A lone phenylalanine, the only aromatic residue in a helical patch crowded with glutamates, marks this site on the target, listed as cingulin from Streptococcus. The binder is a nanobody, numbered sequentially along its chain, as is the target.

Target: MGQHIENKKDKLYEQLRSTQERYNAEYDKYLDEKRNFEEVMTETDDLYHSARQQIQDMEDYTVSCLRRSTEGAQLIHEFYDKVFQVQDNLEIEYRREREGVEEECSLLDKRFRKKSDKYDEELAHIRRDIYGEK

Starting nanobody: QVQLVESGGGLVQAGGSLRLSCAASGYLGINSVLGWFRQAPGKEREGVAAMRWGSGKTLYADSVKGRFTISRDKGKNTVYLQMDSLKPEDTATYYCAASRYTPNEESFKQWGQGTQVTVSS

A model of the two together, with the target as the first chain:
């Protein structure tokens, strides 16, 4: 009688340990992926700011060159229009990429919350079988 | 949406070198991750190397660090895997794969057909 009860509890403790290890592994995977998305967000912002600065530097240099001649000066208005179009396209691409990364990160959080809730429920059930009566 | 075609596999003696190519057809975003994976018979598929397309940042499996180098040519829309100091345990089918954002294996949704690499001792 007591030996059979002890053996059943040994199996339940093993189940508890195994379930906790799987949960810990899933949490570690979630943290790693979360860090990956944070890095993507930072890199996206850095690339955008760098690209805007490079466009501004090119604009300043090109305009200074165009102003050195009458022929060049006549092109400045058209050049500014082209630069504005490039900057507008960059803003559109940046917004699209940033929003996509944010959406994927939100989906990651939701998927992990579902897994976390499932593990919490499973662990609670196993603990009731060990420590509770029924 | 992107199609991936590997090439450059073959038979090589231990200690030798081989260069794999993965040509991408279609758009690769700045945040895309290009990765090389391999699977030997009877083993699970494992990640070998990965590179973020825009930044060029790289990741390597510990088993290949210092021997393999991932690189890219943006103009050809192609990533490469230079494999040096090859060992018989590097024998596998090598796959090119793409992920939209992250290097987690589950995130790689586009896969090539694979190219065989065999390293004889």

Every structure and binding outcome here is predicted by computer, not measured. Each trial mutates the parent, meaning the best design so far. The starting nanobody has no reliable predicted position on the target.

## Trial 1

Problem: With I30L in CDR1 and T102G in CDR3, is the nanobody predicted to hold onto the target as well as before?

Solution: No, it is expected to hold on less well. Leucine rearranges a hydrophobic side chain, while glycine removes a hydroxyl and adds flexibility. Neither parent nor variant docks convincingly, so contacts cannot explain the decline. The parent stays.

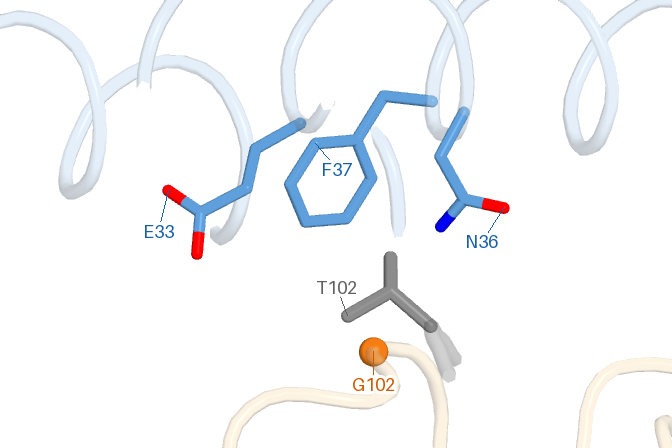
T102G near target Glu33, Asn36 and Phe37, with the old side chain gray, the new orange and target residues blue. Dashes in these pictures mark polar contacts in a single prediction; some don't hold up in repeat predictions, and the text doesn't count them.

## Trial 2

Problem: True or false: S55N in CDR2 and N104Q in CDR3 would cost the nanobody some predicted binding.

Solution: False; it gains predicted binding, and a defined pose appears. The binder's Asn55 hydrogen-bonds to target Glu43. Its Gln104 rests against target Glu33 and hydrogen-bonds to the target's Asp32 and Lys29 backbone. Longer amide side chains may reach these partners more easily, though neither mutation is tested alone. Both enter the parent.

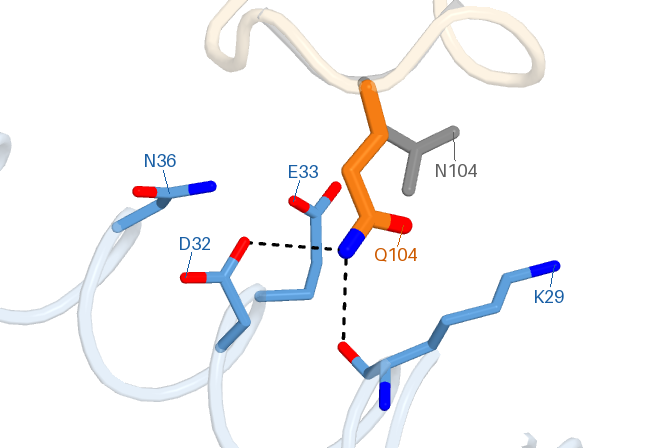
N104Q near target Lys29, Asp32 and Glu33.

## Trial 3

Problem: What consequence do N55S, T102S and Q104R have for predicted binding?

Solution: It becomes much weaker, with no dependable pose. The mutations replace both newly acquired amides and trim the binder's Thr102, which hydrogen-bonds to target Glu33 and lies against target Glu33, Asn36 and Phe37. Arginine might seem suited to an acidic site, but here it could also meet target Lys29. The parent stands.

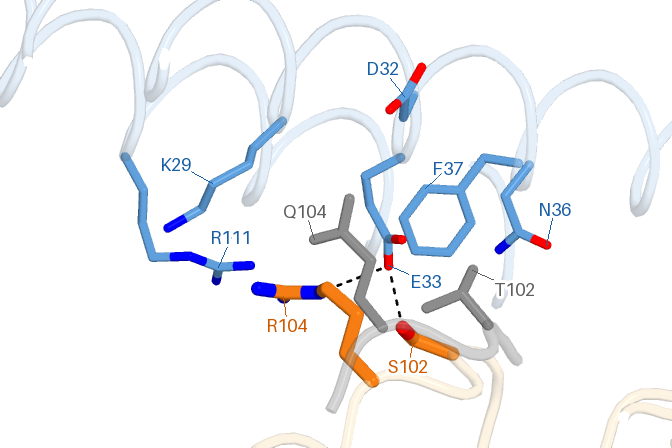
Q104R and T102S near target Lys29, Glu33 and Phe37.

## Trial 4

Problem: How should a variant with R52N, T102S and S107A rank against the parent in predicted binding?

Solution: Far below it, so the parent is kept. The binder's Arg52, in CDR2, forms a salt bridge with target Glu43, which short, neutral asparagine cannot reproduce. Alanine removes the hydroxyl linking binder Ser107 to target Glu33. These losses, alongside the trimmed threonine, may explain why the pose dissolves.

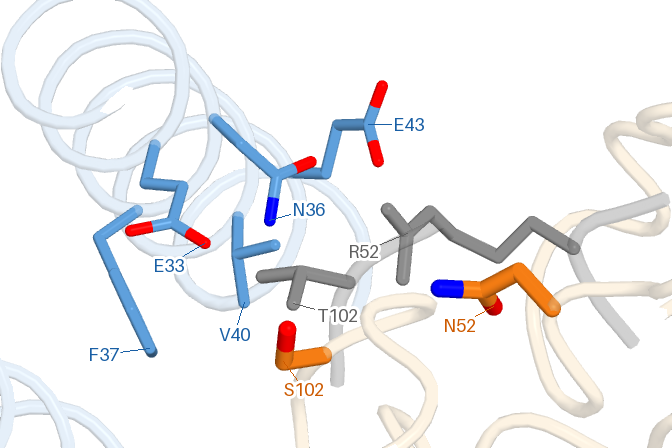
T102S and R52N near target Glu33, Asn36 and Glu43.

## Trial 5

Problem: Do I30T, T102N and E106V strengthen or weaken the modelled complex?

Solution: They weaken it greatly in the model, leaving no settled pose. Valine cannot keep the salt bridge from binder Glu106 to target Lys29, and asparagine replaces the hydroxyl facing target Glu33. The binder's Ile30 only grazes target Leu47 and Glu97, so its contacts reveal little. Nothing carries forward.

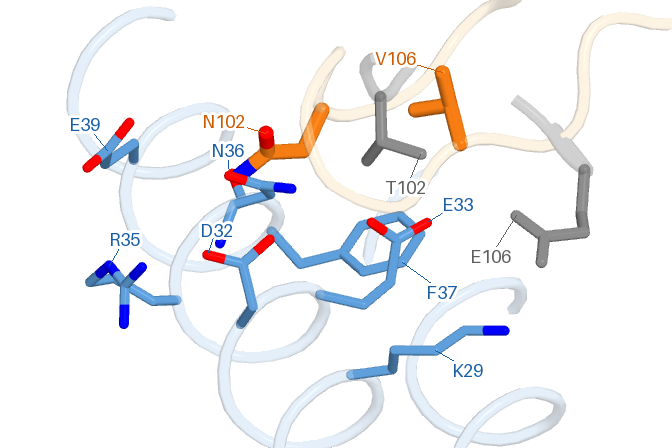
T102N and E106V, overlaid on the parent's pose, near target Lys29, Glu33 and Asn36.

## Trial 6

Problem: Is the Y101W, E106K, S107Y variant expected to grip the target as well as the parent?

Solution: No, its predicted grip is weaker and its placement uncertain. The binder's Tyr101 nestles against target Phe37, Gly100, Val101 and Glu104, where tryptophan may fit poorly. Lysine would bring a like charge toward target Lys29, and tyrosine adds bulk where serine bonds to target Glu33. The parent remains.

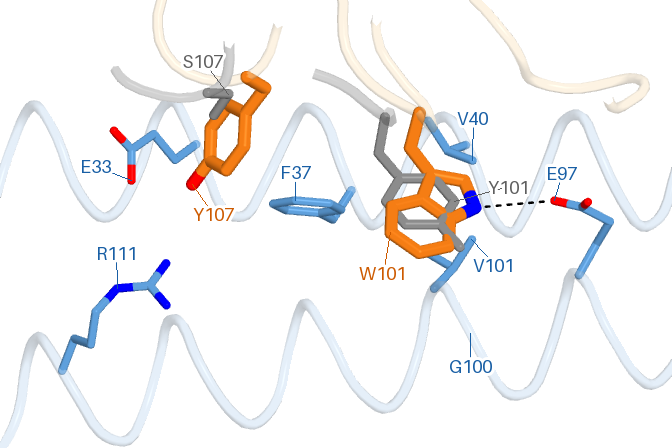
Y101W and S107Y near target Glu33, Phe37 and Val101.

## Trial 7

Problem: True or false: I30T, Y101I and E106A would reduce predicted binding.

Solution: True, much of the predicted binding is lost, along with the pose. Isoleucine is hydrophobic but lacks the reach of the binder's Tyr101, and alanine deletes the charge paired with target Lys29. Either could matter, as could the polar threonine at binder position 30. The parent is unchanged.

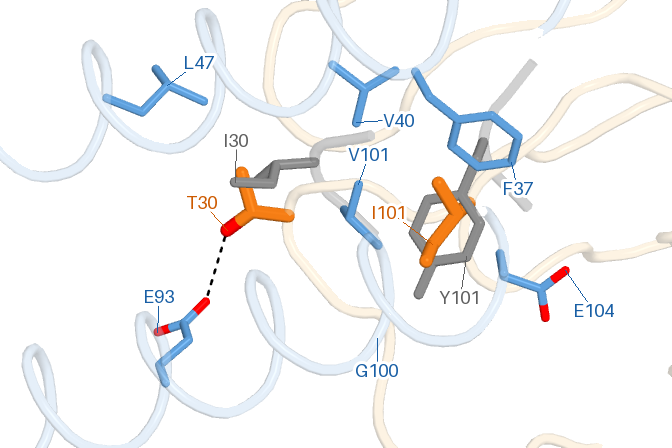
Y101I and I30T near target Phe37, Leu47 and Val101.

## Trial 8

Problem: What do N55S, S99P and Q104R do to predicted binding?

Solution: It drops sharply, and docking becomes unreliable. The binder's Ser99 has no lasting target contact, but proline could reshape CDR3. N55S and Q104R again disturb the hydrogen bonds to target Glu43, Lys29 and Asp32, so proline cannot be singled out. The parent stays.

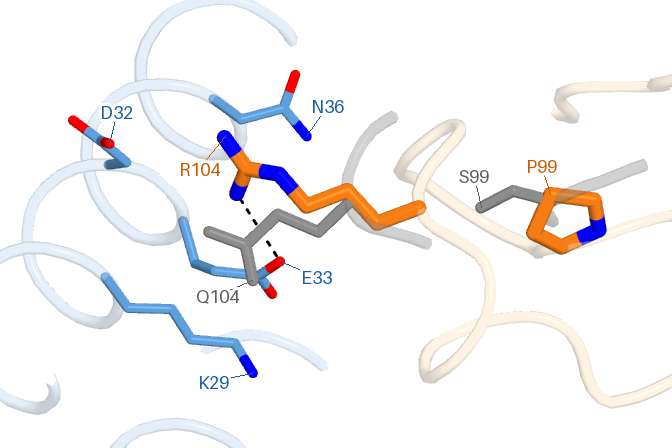
Q104R and S99P near target Lys29, Asp32 and Glu33.

## Trial 9

Problem: Where should the I30M, Y101A, T102D variant rank in predicted binding?

Solution: Far below the parent, which is retained. No clear pose survives. Alanine strips away the ring lying against target Phe37 and Val101, while aspartate would put a negative charge beside target Glu33. These seem likelier causes than methionine at the lightly engaged binder position 30.

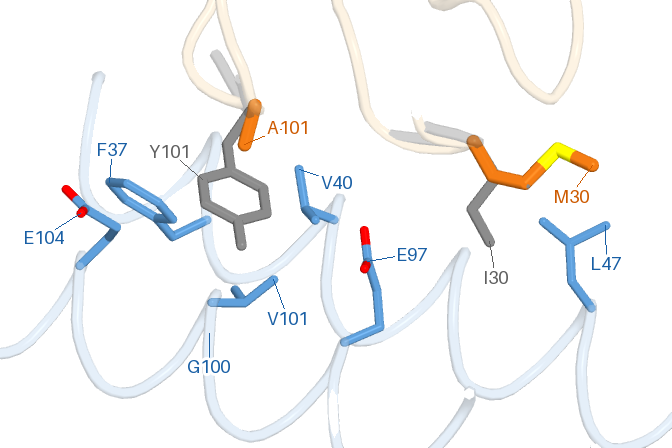
Y101A and I30M, overlaid on the parent's pose, near target Phe37, Leu47 and Val101.

## Trial 10

Problem: Are N55Y, Y101R and T102S predicted to strengthen or weaken the complex?

Solution: They are predicted to strengthen it, and all join the parent. The binder's Arg101 gives up tyrosine's contact with target Phe37 but still lies along target Gly100, Val101 and Glu104, adding salt bridges to target Glu97 and Glu104. Its long stem and charged tip appear to suit this partly hydrophobic, partly acidic surface.

The binder's Tyr55 trades a hydrogen bond for packing against target Glu43 and Leu47. Its Ser102 keeps the bond to target Glu33 without threonine's packing, so T102S is tolerable in this company. Elsewhere, binder Arg52 gains a hydrogen bond to target Asn36 and binder Gln104 leans on target Lys29, while hydrogen bonds from binder Gln104 to target Asp32 and binder Ser107 to target Glu33 disappear.

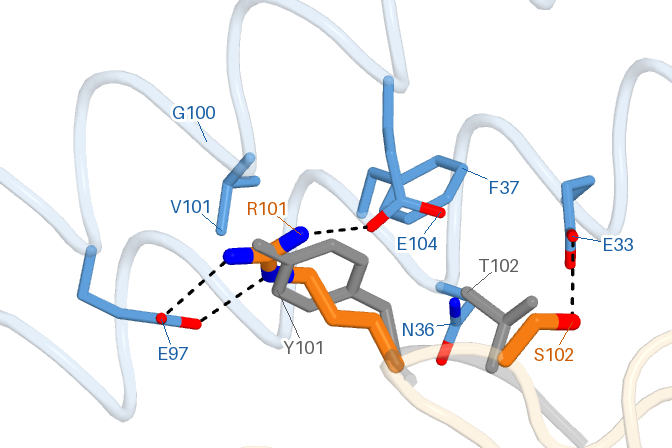
Y101R and T102S near target Glu33, Glu97 and Glu104.

## Trial 11

Problem: With Y55T and R101Y, does the modelled nanobody hold on as well as before?

Solution: No, its predicted hold is far weaker, without a trustworthy pose. Threonine is probably too short to cover target Leu47, and restoring tyrosine forfeits the salt bridges to target Glu97 and Glu104. Tyrosine supported a pose earlier, so its effect may depend on the other binder residues. The parent stands.

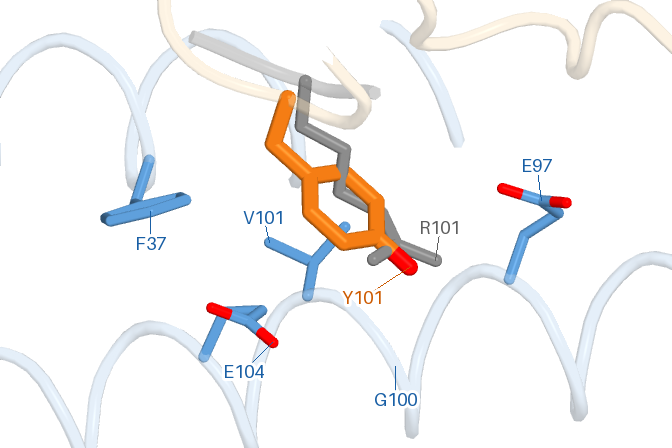
R101Y near target Phe37, Glu97 and Glu104.

## Trial 12

Problem: True or false: N31Y, G54L and P103L would lower predicted binding.

Solution: True, predicted binding falls steeply and the pose is lost. The binder's Asn31 touches target Val40 and Glu97 and hydrogen-bonds to target Thr44 and Glu97, an arrangement tyrosine is unlikely to copy. Leucines replace binder Gly54, which brushes target Leu47, and binder Pro103, which contacts target Asn36. Crowding is plausible, but its source is unresolved. Nothing is kept.

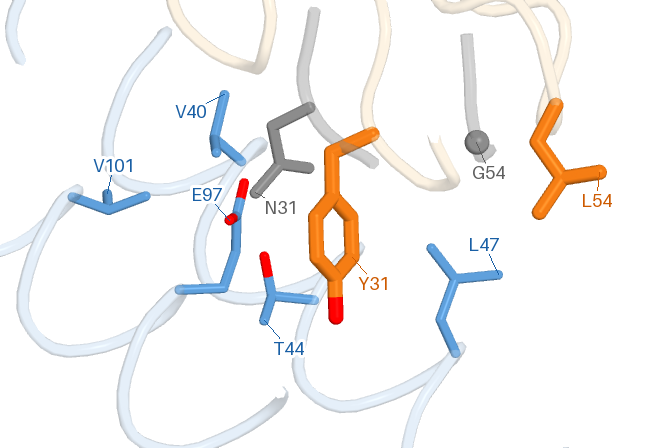
N31Y and G54L near target Thr44, Leu47 and Glu97.

## Trial 13

Problem: How do R52K, R101T and Q104S affect predicted binding?

Solution: It becomes far weaker, with no convincing pose. Lysine keeps the charge of binder Arg52 but may not span target Asn36 and Glu43. Threonine cannot form the salt bridges of binder Arg101, and serine offers less surface to target Lys29 and Glu33. The parent remains.

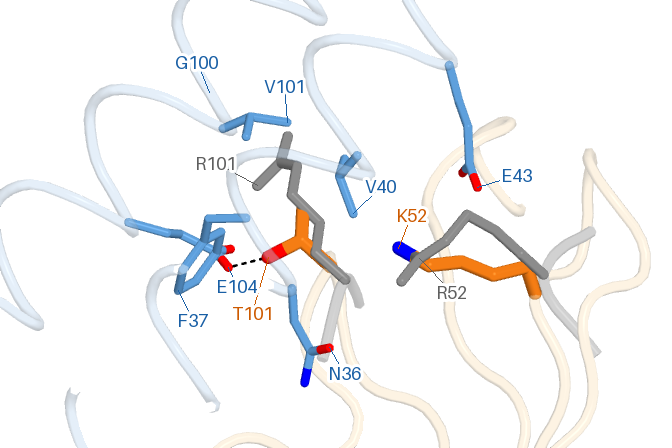
R101T and R52K near target Asn36, Glu43 and Glu104.

## Trial 14

Problem: How should R52M, Q104H and E106D together rank against the parent in predicted binding?

Solution: Far below it, and the parent stays. Methionine lacks the polar tip that binder Arg52 presents to target Asn36 and Glu43. Histidine changes the shape facing target Glu33, and aspartate may fall short of target Lys29. Any of these could account for the uncertain docking.

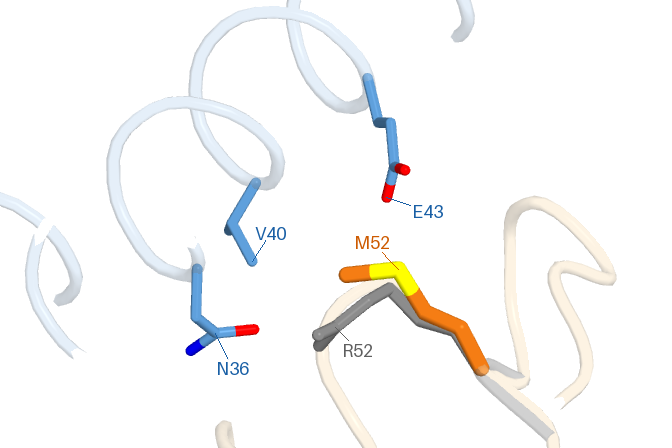
R52M, overlaid on the parent's pose, near target Asn36, Val40 and Glu43.

## Trial 15

Problem: Do S32N, P103L and S107K strengthen or weaken the predicted complex?

Solution: They strengthen it in the model and all carry forward, though their own contacts hardly explain why. The binder's Asn32, like the serine before it, has no persistent target partner. Its Leu103 meets target Asn36 as proline did. Its Lys107 exchanges a faint touch on target Glu33 for a seemingly unfavorable place near target Arg111.

Subtle loop adjustments may be responsible: binder Arg52 now packs against target Glu43 and binder Arg101 gains a backbone hydrogen bond to target Asn36, although binder Asn31 stops packing against target Glu97.

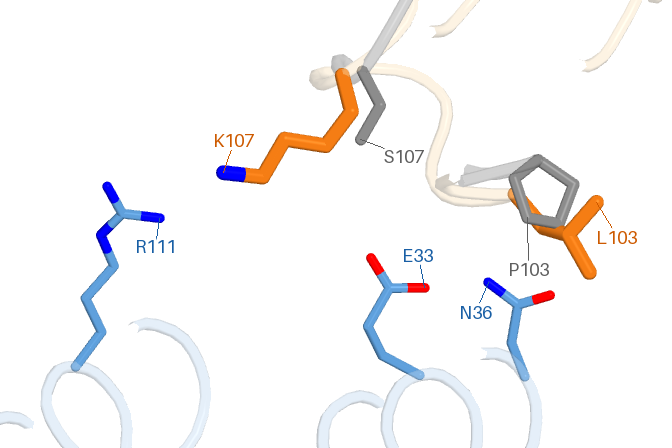
P103L and S107K near target Glu33, Asn36 and Arg111.

## Trial 16

Problem: Is the R52Y, R101H, S102N variant predicted to hold the target as firmly as the parent?

Solution: No, it is expected to hold far less firmly and has no secure pose. Tyrosine and mostly neutral histidine replace the arginines paired with target Glu43, Glu97 and Glu104. Asparagine may also misplace the hydrogen bond to target Glu33. The parent is kept.

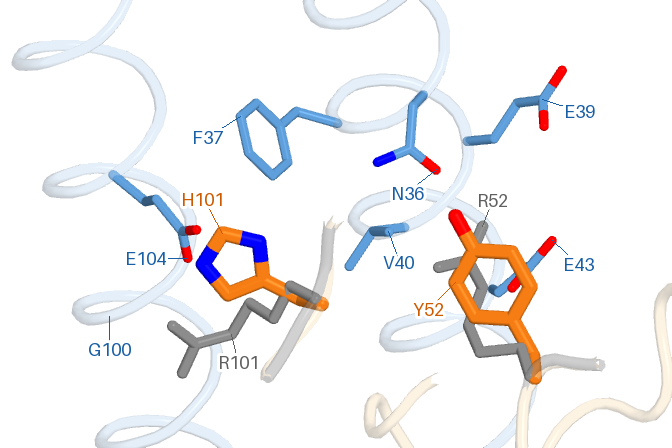
R101H and R52Y, overlaid on the parent's pose, near target Asn36, Glu43 and Glu104.

## Trial 17

Problem: True or false: R101D, S102G and L103F would sacrifice predicted binding.

Solution: True, the predicted loss is large and the pose vanishes. Aspartate probably repels target Glu97 and Glu104, glycine removes the hydroxyl bonded to target Glu33, and phenylalanine adds bulk beside target Asn36. The parent is unchanged.

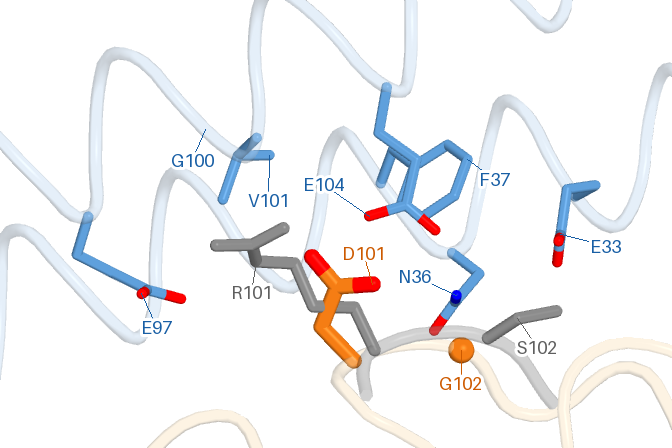
R101D and S102G near target Glu33, Glu97 and Glu104.

## Trial 18

Problem: What follows for predicted binding from I30F, Y55E and R101I?

Solution: It weakens greatly, leaving the placement unresolved. The binder's Ile30 and Tyr55 both rest on target Leu47. Phenylalanine may crowd that spot, while glutamate would bring a like charge toward target Glu43. Isoleucine cannot replace the salt bridges of binder Arg101. The parent stands.

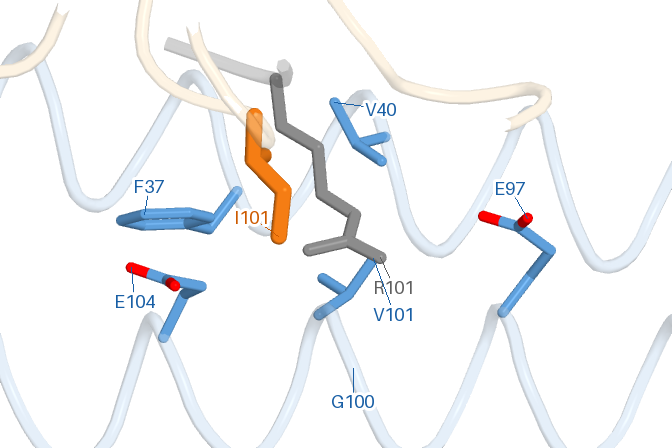
R101I near target Glu97, Val101 and Glu104.

## What the predictions favor

The best design comes from trial 15 and differs from the start by S32N, S55Y, Y101R, T102S, P103L, N104Q and S107K. Its predicted binding is far better than the start's, and its modelled interface is moderately confident.

Final nanobody: QVQLVESGGGLVQAGGSLRLSCAASGYLGINNVLGWFRQAPGKEREGVAAMRWGYGKTLYADSVKGRFTISRDKGKNTVYLQMDSLKPEDTATYYCAASRRSLQEEKFKQWGQGTQVTVSS

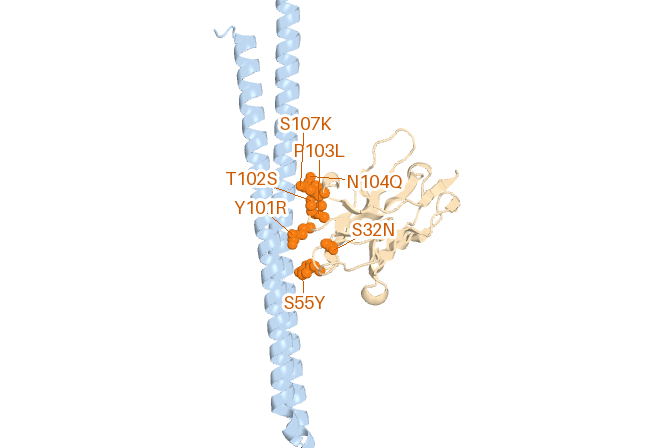
The final complex, with the target pale blue, the binder pale orange and side chains that differ from the start as orange spheres.

Because mutations always come in groups, individual preferences are inferences. The predictions favor long, positive binder side chains facing the target's glutamates: Arg52 for Glu43, Arg101 for Glu97 and Glu104, and the untested Lys57 for Glu39. The binder's Glu106 supplies the opposite charge for target Lys29.

Around these, they favor a small hydroxyl at binder position 102 and glutamine at 104, both facing target Glu33, and the amide of binder Asn31 bonding to target Thr44 and Glu97. The binder's Ile30 and Tyr55 cover target Leu47, and its Leu103 rests on target Asn36.

The predictions discourage acidic residues at binder positions 55, 101 and 102, short side chains at 101, and replacing Arg52 or Glu106, even with a residue of the same charge.